An exposed phenylalanine, flanked by a second phenylalanine and an arginine, marks the binding site on the target, a DNA polymerase beta-like N-terminal domain-containing protein from an Acidobacteriota bacterium. The binder is a 64-residue miniprotein that meets this site with two helices. All structures and outcomes described here are computed predictions, not measurements.

Target sequence: MDNQSLARVLQDIADVLEIKGESFFRIRSYRLSAESVGSHGEDVAEMIRRGDDLGSITGVGGGIAAKLRELVETGRCEYHEELLSEIPRSLLDLLQLPGLGPKGVSLVFRKLGVRSAEDLEAAIADGRFRTLPGMKEKKEARIRQGLEARRAASKRSATS

Starting binder: MSRREIMKEILNDIYKYLGDFFEENESKGGDNEELKKIDKILRKMAERLEAELEEEEEEDEDDD

Modelled complex:
């Protein structure tokens, strides 16, 4: 498992924690660790197989080190899987939209029950999206354009 | 090391240490209101430092 794959798992965890409104410091720790692991000059999986101390990797504390070891040793992370069972991948995909960051995704999930791009489109179409704080006409239009662009890209991939 | 680099390293250590702390304590209790209050206070301080570092980076880019 290469450093980029390890980093993606840590990034998924950070994204889910932020959407759930968990501790700021947990979120920042996972994001910092993901960046550090992804850019680390040495193969982190090899460091783990040798029994090296992972504390030399910026942001990696005891809890994150244990998850990295689990990933390398088993190919899976139970915590990551538990979080994705609660916050579906389809909701995480909305983080790719311009103008809708983790805080925006959290709002539509928590307040409107949005779990996918289709749910978000419905909430925009029926006016529920604009009831949220900070979600005015200009923001809504930007997100609608992003949804249209995402749909166009998906259709292009399916026909090409 | 520059002042900015020192501040960044301090922030990184704060995230690492408090990240572990809150993860361990959330696993043990889940509904600790005092921990949530402490988290909010510490978050405001950390966000203020992040904002200050971000402003300095923007000024340096404009000068260069």
């Amino acid at each position: 498992m290469d450093n980029q794959s390890l980093a993606r798992v840590l990034q998924d965890i950070a994204d889910v924690l932020e959407i759930k409104g968990e501790s700021f410091f947990r979120i920042r720790s996972y994001r910092l660790s993901a960046e550090s692991v992804g850019s680390h000059g040495e193969d982190v999986a090899e460091m783990i197989r040798r029994g090296d101390d992972l504390g030399s990797i910026t942001g990696v504390g005891g809890g994150i080190a244990a998850k990295l070891r689990e990933l390398v040793e088993t190919g899976r992370c139970e915590y990551h899987e538990e979080l994705l069972s609660e916050i579906p991948r389809s909701l995480l995909d909305l983080l790719q939209l311009p103008g809708l960051g983790p805080k925006g995704v959290s709002l539509v999930f928590r307040k409107l029950g949005v779990r996918s791009a289709e749910d978000l489109e419905a909430a925009i179409a029926d006016g529920r999206f604009r009831t949220l704080p900070g979600m005015k006409e200009k923001k809504e239009a930007r997100i609608r354009q992003g949804l249209e662009a995402r749909r166009a890209a998906s259709k292009r991939s399916a026909t090409s | 090391m520059s002042r900015r680099e020192i501040m960044k390293e301090i922030l990184n250590d704060i995230y690492k240490y408090l990240g572990d702390f809150f993860e361990e304590n959330e696993s043990k209790g889940g509904d600790n209101e005092e921990l949530k209050k402490i988290d909010k206070i510490l978050r405001k301080m950390a966000e203020r430092l992040e904002a200050e570092l971000e402003e300095e980076e923007e000024e340096d880019e404009d000068d260069d």

That phenylalanine is target F25, and binder residues I14, Y15, L18, F22, L42 and A46 surround it. Nearby lie target R26, R28 and K67 and a glycine-rich stretch, target G59 to G63. Below, residues belong to the binder unless assigned to the target. Each round modifies the baseline, meaning the best design so far, and substitutions carry forward only if they improve on it.

In round 1, the Y15D/F22M variant is predicted to associate with the target far less readily than the baseline. In the first helix, Y15 lies against target F25, R28 and L32, and F22 against target S23, F25 and R26. The variant cannot be placed reliably. Losing both rings probably uncovers target F25, although the two effects cannot be separated.

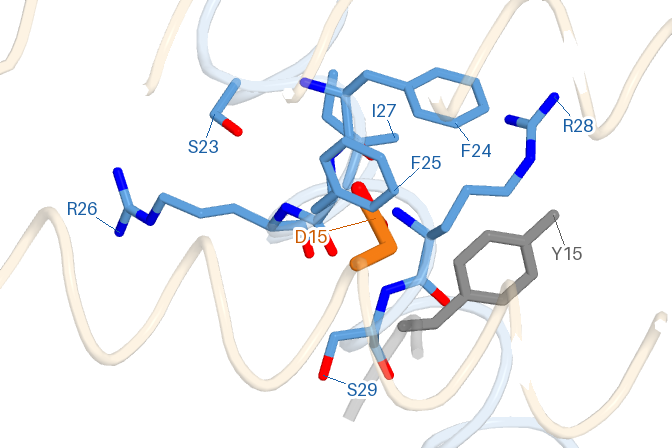
Y15D laid onto the earlier design's pose near target F25, R28 and S29, with the old side chain gray, the new one orange and target residues blue. Each close-up shows one of several predicted models, with close polar atoms joined by dashes; the discussion ignores those that don't recur across predictions.

In round 2, K16L/E23D/D39L ranks far below the baseline for predicted binding. Originally, K16 runs along target G59 to G61, D39 hydrogen-bonds to target S23, and E23 forms salt bridges with target R26 and K67 and a hydrogen bond with target Y30. No dependable pose emerges. Aspartate may be too short to replace E23, and leucine cannot supply the side-chain hydrogen bond of D39.

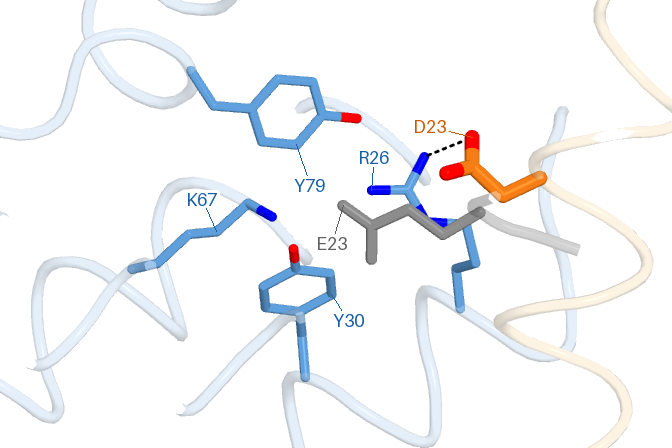
E23D with target R26, Y30 and K67.

In round 3, Y15I/E26T weakens predicted binding. I15 touches target R28 and S29 but gives up the tyrosine's contacts with target F25 and L32. T26 removes a negative charge close to target E22, along with a salt bridge to target R26. The lost aromatic packing is a plausible cause, though it is not tested alone.

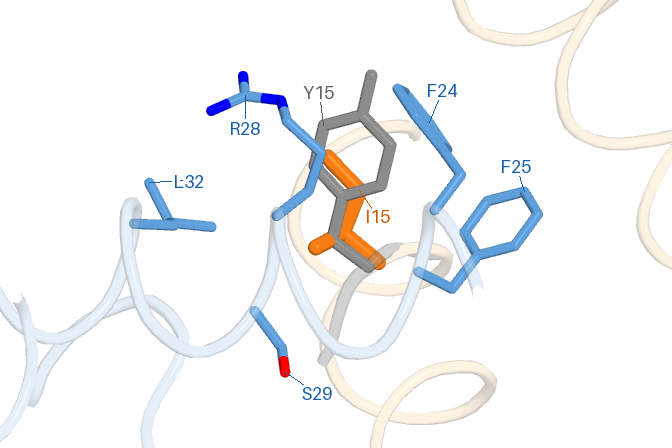
Y15I with target F25, R28, S29 and L32.

If K16G/R43Y is made, as in round 4, the binder is expected to bind far worse. Glycine removes the side chain that lies along the target's glycine-rich loop and may loosen the first helix. In the second helix, tyrosine puts a rigid ring where flexible R43 rests on target F24. The modelled complex is too uncertain to show which matters.

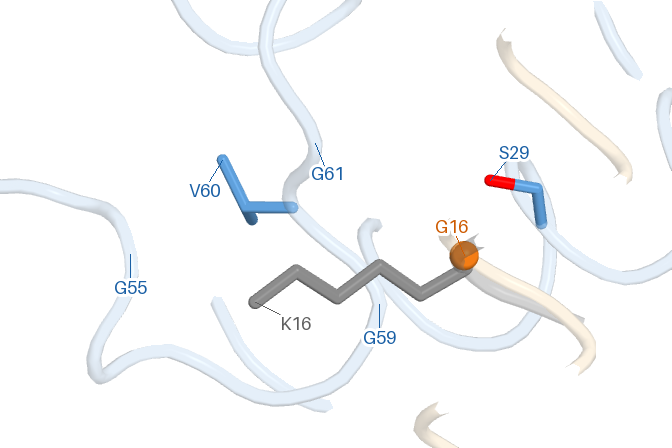
K16G with target G59, V60 and G61.

Round 5 introduces Y15Q/G19A, and predicted binding goes down sharply. Glutamine removes the ring that covers target F25, R28 and L32. G19 only grazes target F25, R26 and S29, but an added methyl group could crowd that approach. Without a trustworthy pose, both explanations remain inferences.

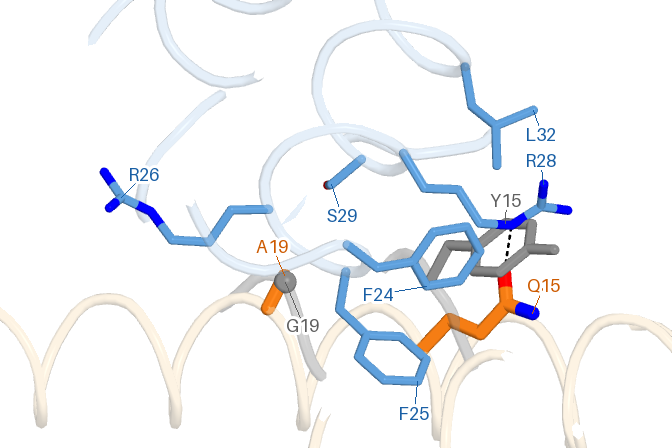
Y15Q/G19A with target F25, R26, R28, S29 and L32.

In round 6, predicted binding after S2T/N12E/D20E remains comparable, so the baseline stands. Position 2, in a loop, has no lasting target contact either way, and E12 meets target L32 and T58 as N12 does. D20 hydrogen-bonds to the backbone of target G62 and G63, at the start of a helix, where free amide groups typically welcome a carboxylate. E20 still lies against target G61 and keeps the bond to target G62, which may suffice.

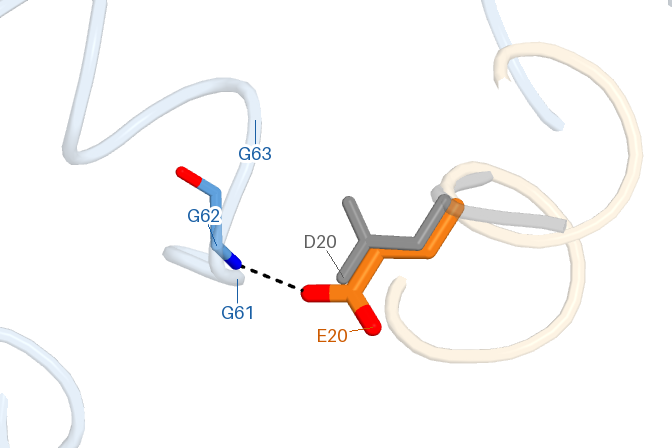
D20E with target G61, G62 and G63.

In round 7, the L18I/L42M/E50D variant is modelled as associating far less readily than the baseline. Both leucines contact target F25, while E50 forms a salt bridge with target R28. The new contacts are unresolved. Reshaping the pocket and shortening the acid could each contribute.

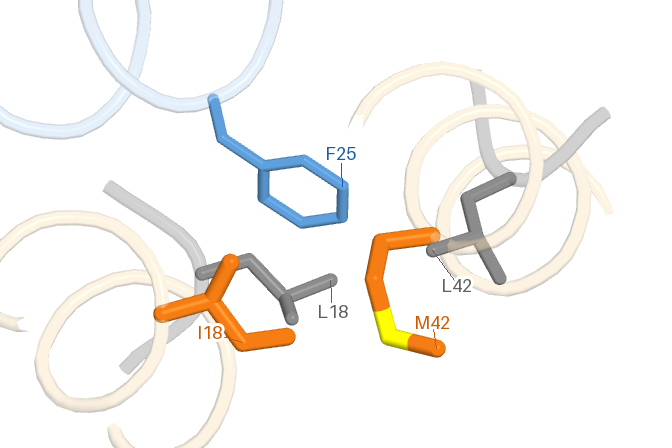
L18I/L42M with target F25.

In round 8, K16V/F22Y ranks below the baseline for computed binding. V16 reaches target G59 but no longer target V60 or G61. Y22 retains target F25 and R26 while losing target S23. Valine appears too short to follow the loop, and the added hydroxyl may shift the ring.

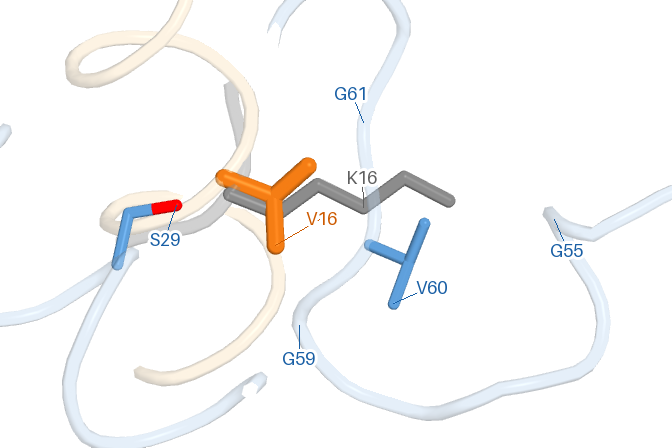
K16V with target G59, V60 and G61.

In round 9, K16I/E23M/R43F greatly weakens predicted binding, and the binder's placement becomes uncertain. Methionine cannot reproduce the polar bonds from E23 to target R26, Y30 and K67. The side chains facing the target's glycine-rich loop and target F24 also become stiffer and hydrophobic, so no single substitution can be blamed.

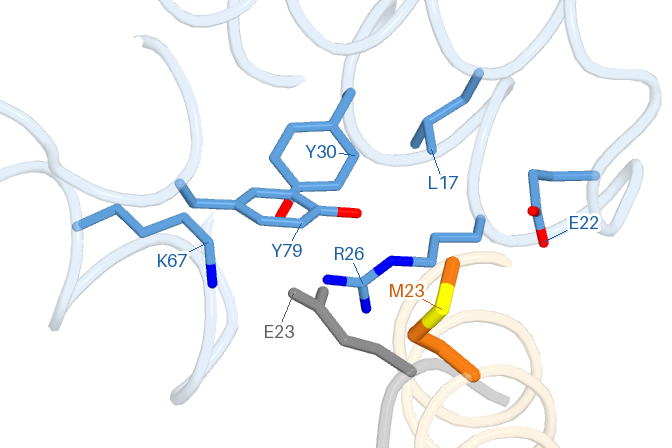
E23M with target R26, Y30 and K67.

With D20K/E26D/E47N in round 10, the binder is expected to bind far worse. Lysine brings a positive charge to the position facing the backbone amides of target G62 and G63, a likely mismatch. The shorter D26 and N47 may also fall short of target R26 and F24, respectively, but no reliable structure confirms this.

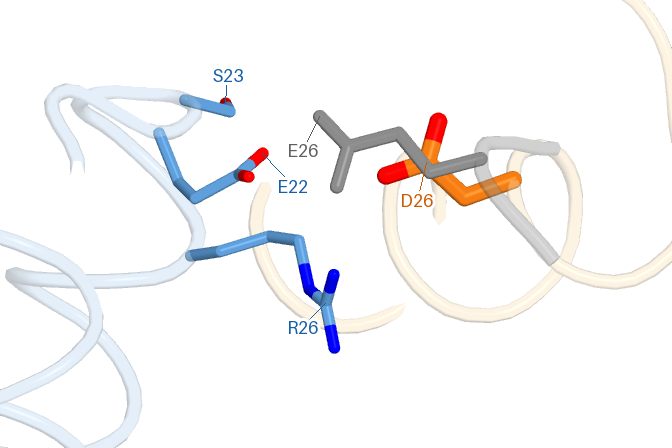
E26D with target E22, S23 and R26.

Round 11 introduces K16L/F22R, and computed binding falls steeply, leaving the pose unsettled. Arginine replaces a ring beside target F25 and R26, plausibly trading hydrophobic packing for charge repulsion. Leucine may also follow target G59 to G61 less well than the longer lysine.

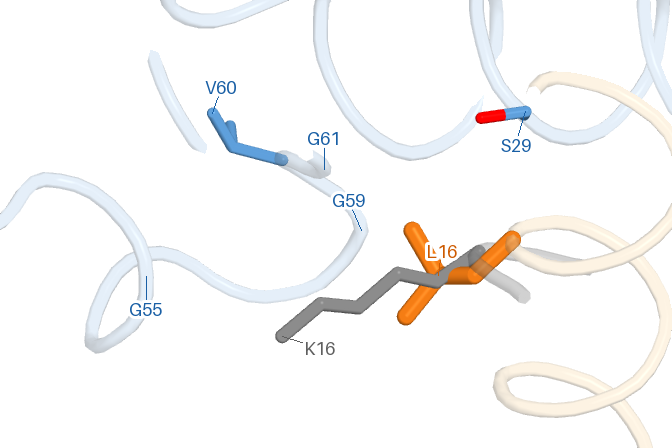
K16L laid onto the earlier design's pose near target G59, V60 and G61.

In round 12, predicted binding after D20T/F22T deteriorates severely. Threonine offers neither the charge that D20 presents to target G62 and G63 nor the broad face that F22 presents to target F25 and R26. It also favors helices only weakly. These are possible causes, since the variant's contacts cannot be assigned.

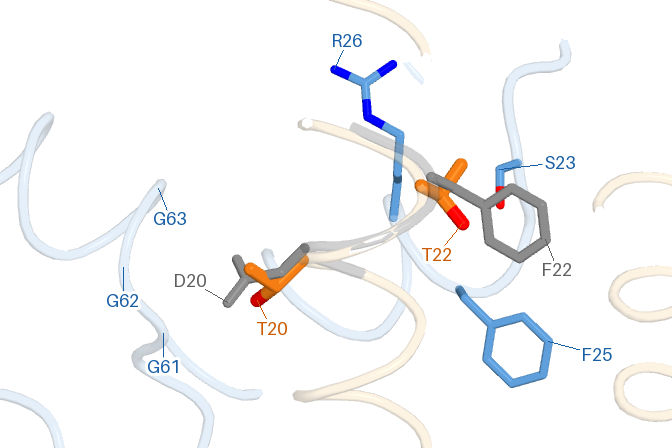
D20T/F22T with target F25, R26 and G61 to G63.

In round 13, the K16E/E23Q variant is predicted to associate far less readily than the baseline, with no well-defined pose. Glutamine preserves the size of E23 but cannot form its salt bridges with target R26 and K67, suggesting that charge matters here. However, E16 could also be unfavorable beside the backbone carbonyls of target G59 to G61.

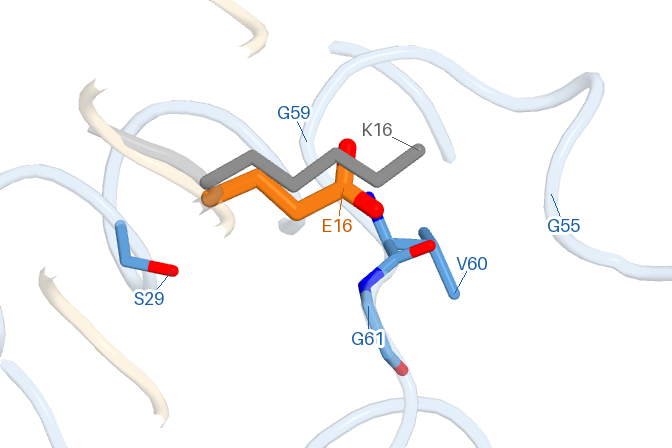
K16E with target G59, V60 and G61.

In round 14, N12E/E23L/R43Q ranks far below the baseline for predicted binding and yields no credible arrangement. N12E is tolerated alongside the other substitutions of round 6, which points toward positions 23 and 43. Leucine cannot make the polar bonds to target R26, Y30 and K67, and glutamine may cover target F24 less well than arginine.

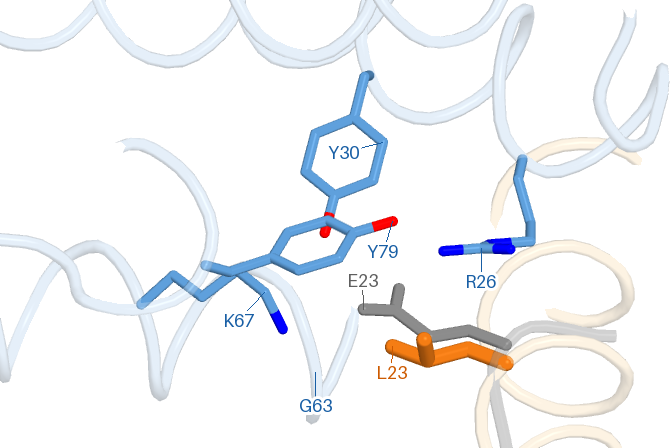
E23L with target R26, Y30 and K67.

In round 15, L42G/R43K strengthens predicted binding and becomes the baseline. G42 gives up nearly all of the leucine's contact with target F25, while K43 stays against target F24. Nearby, D39 gains a hydrogen bond to the backbone of target F24. Reduced bulk may let the second helix settle more favorably, although neither substitution is isolated.

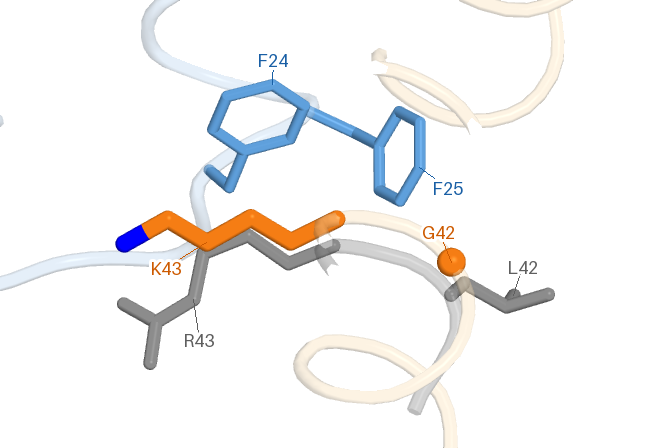
L42G/R43K with target F24 and F25.

If L18R/D20E/E47D is added in round 16, the binder is expected to bind far worse. R18 still contacts target F25 but brings a charge into its hydrophobic surroundings, and D47 largely withdraws from target F24. E20 keeps the bond to target G62 and loses that to target G63. Because the same change is tolerated in round 6, the other two substitutions are likelier causes.

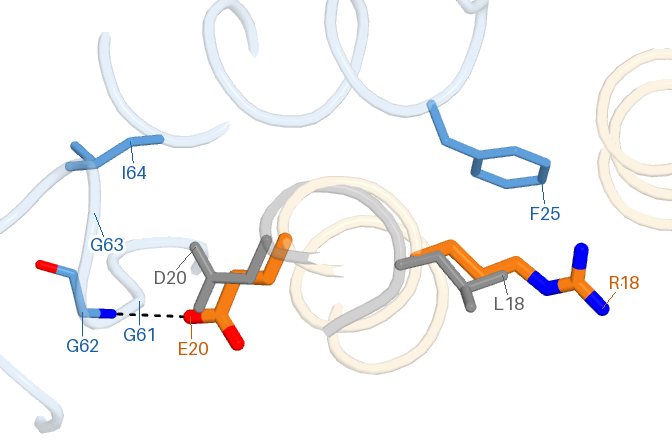
L18R/D20E with target F25 and G61 to G63.

Round 17 introduces F22W/D39S, and modelled binding goes down. W22 keeps target F25 and R26 but loses target S23. S39 forfeits the hydrogen bonds to target S23 and F24 and merely brushes target F25. Elsewhere, Y15 separates from target F24 and F25, and E23 no longer packs against target R26, suggesting a wider shift of the interface.

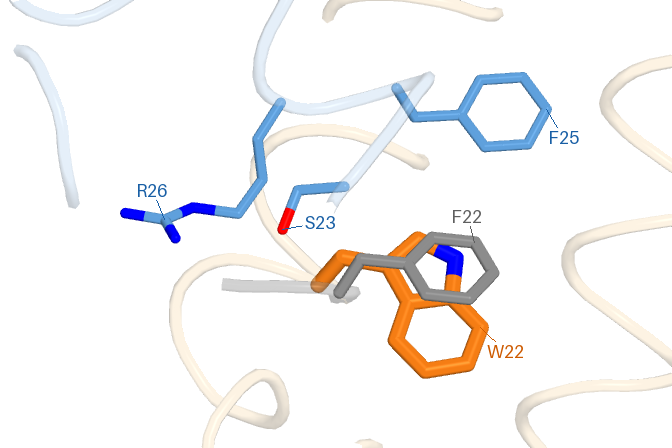
F22W with target S23, F25 and R26.

In round 18, predicted binding after E26T/E47L/E52I improves, and all three substitutions are kept. T26 gives up the salt bridge with target R26 but removes the like charge beside target E22. L47 contacts target F24 as the glutamate does, with a hydrophobic side chain probably better suited to the ring. Position 52 has no persistent target contact, so contacts explain no contribution from it. E26T also occurs in the poorer variant of round 3, and its own effect remains uncertain.

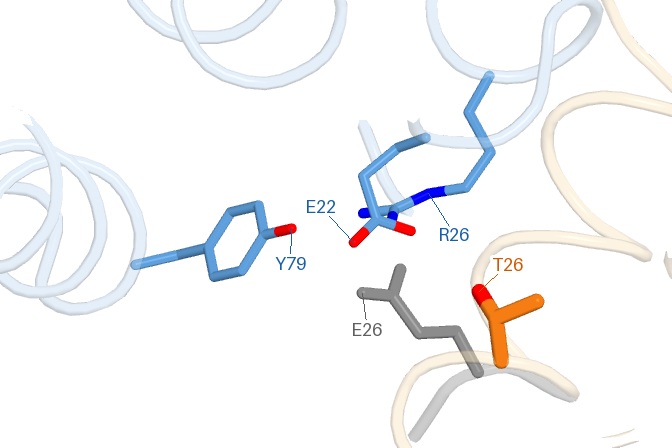
E26T with target E22, R26 and Y79.

The best design overall is E26T/L42G/R43K/E47L/E52I, combining rounds 15 and 18. It ranks far above the starting binder for predicted binding, and its interface is modelled with confidence.

Final binder: MSRREIMKEILNDIYKYLGDFFEENTSKGGDNEELKKIDKIGKKMALRLEAILEEEEEEDEDDD

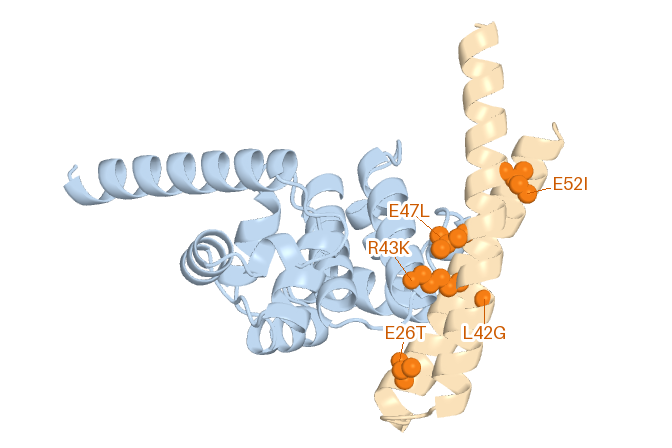
The final complex, with the target pale blue, the binder pale orange and side chains that differ from the start as orange spheres.

For this target, the predictions favor a hydrophobic enclosure of its paired phenylalanines, bordered by well-placed acids. Aromatic Y15 and F22, with nonpolar I14, L18 and A46, surround target F25, while Y15, K43, A46 and L47 cover target F24. Glycine suits position 42, at least together with K43. At the border, the favored designs keep a long lysine at 16 along the target's glycine-rich loop and an aspartate or glutamate at 20 against the start of the following target helix. They also keep E23 for target Y30 and K67, D39 for target S23 and the backbone of target F24, and E50 for target R28.

Because every round combines substitutions, preferences at single positions are inferred. With that limit, the predictions argue against replacing Y15, K16 or F22, even with another aromatic residue at 22. They also disfavor shortening or neutralizing E23, removing the acid at 39, and placing a positive charge at 18 or 20.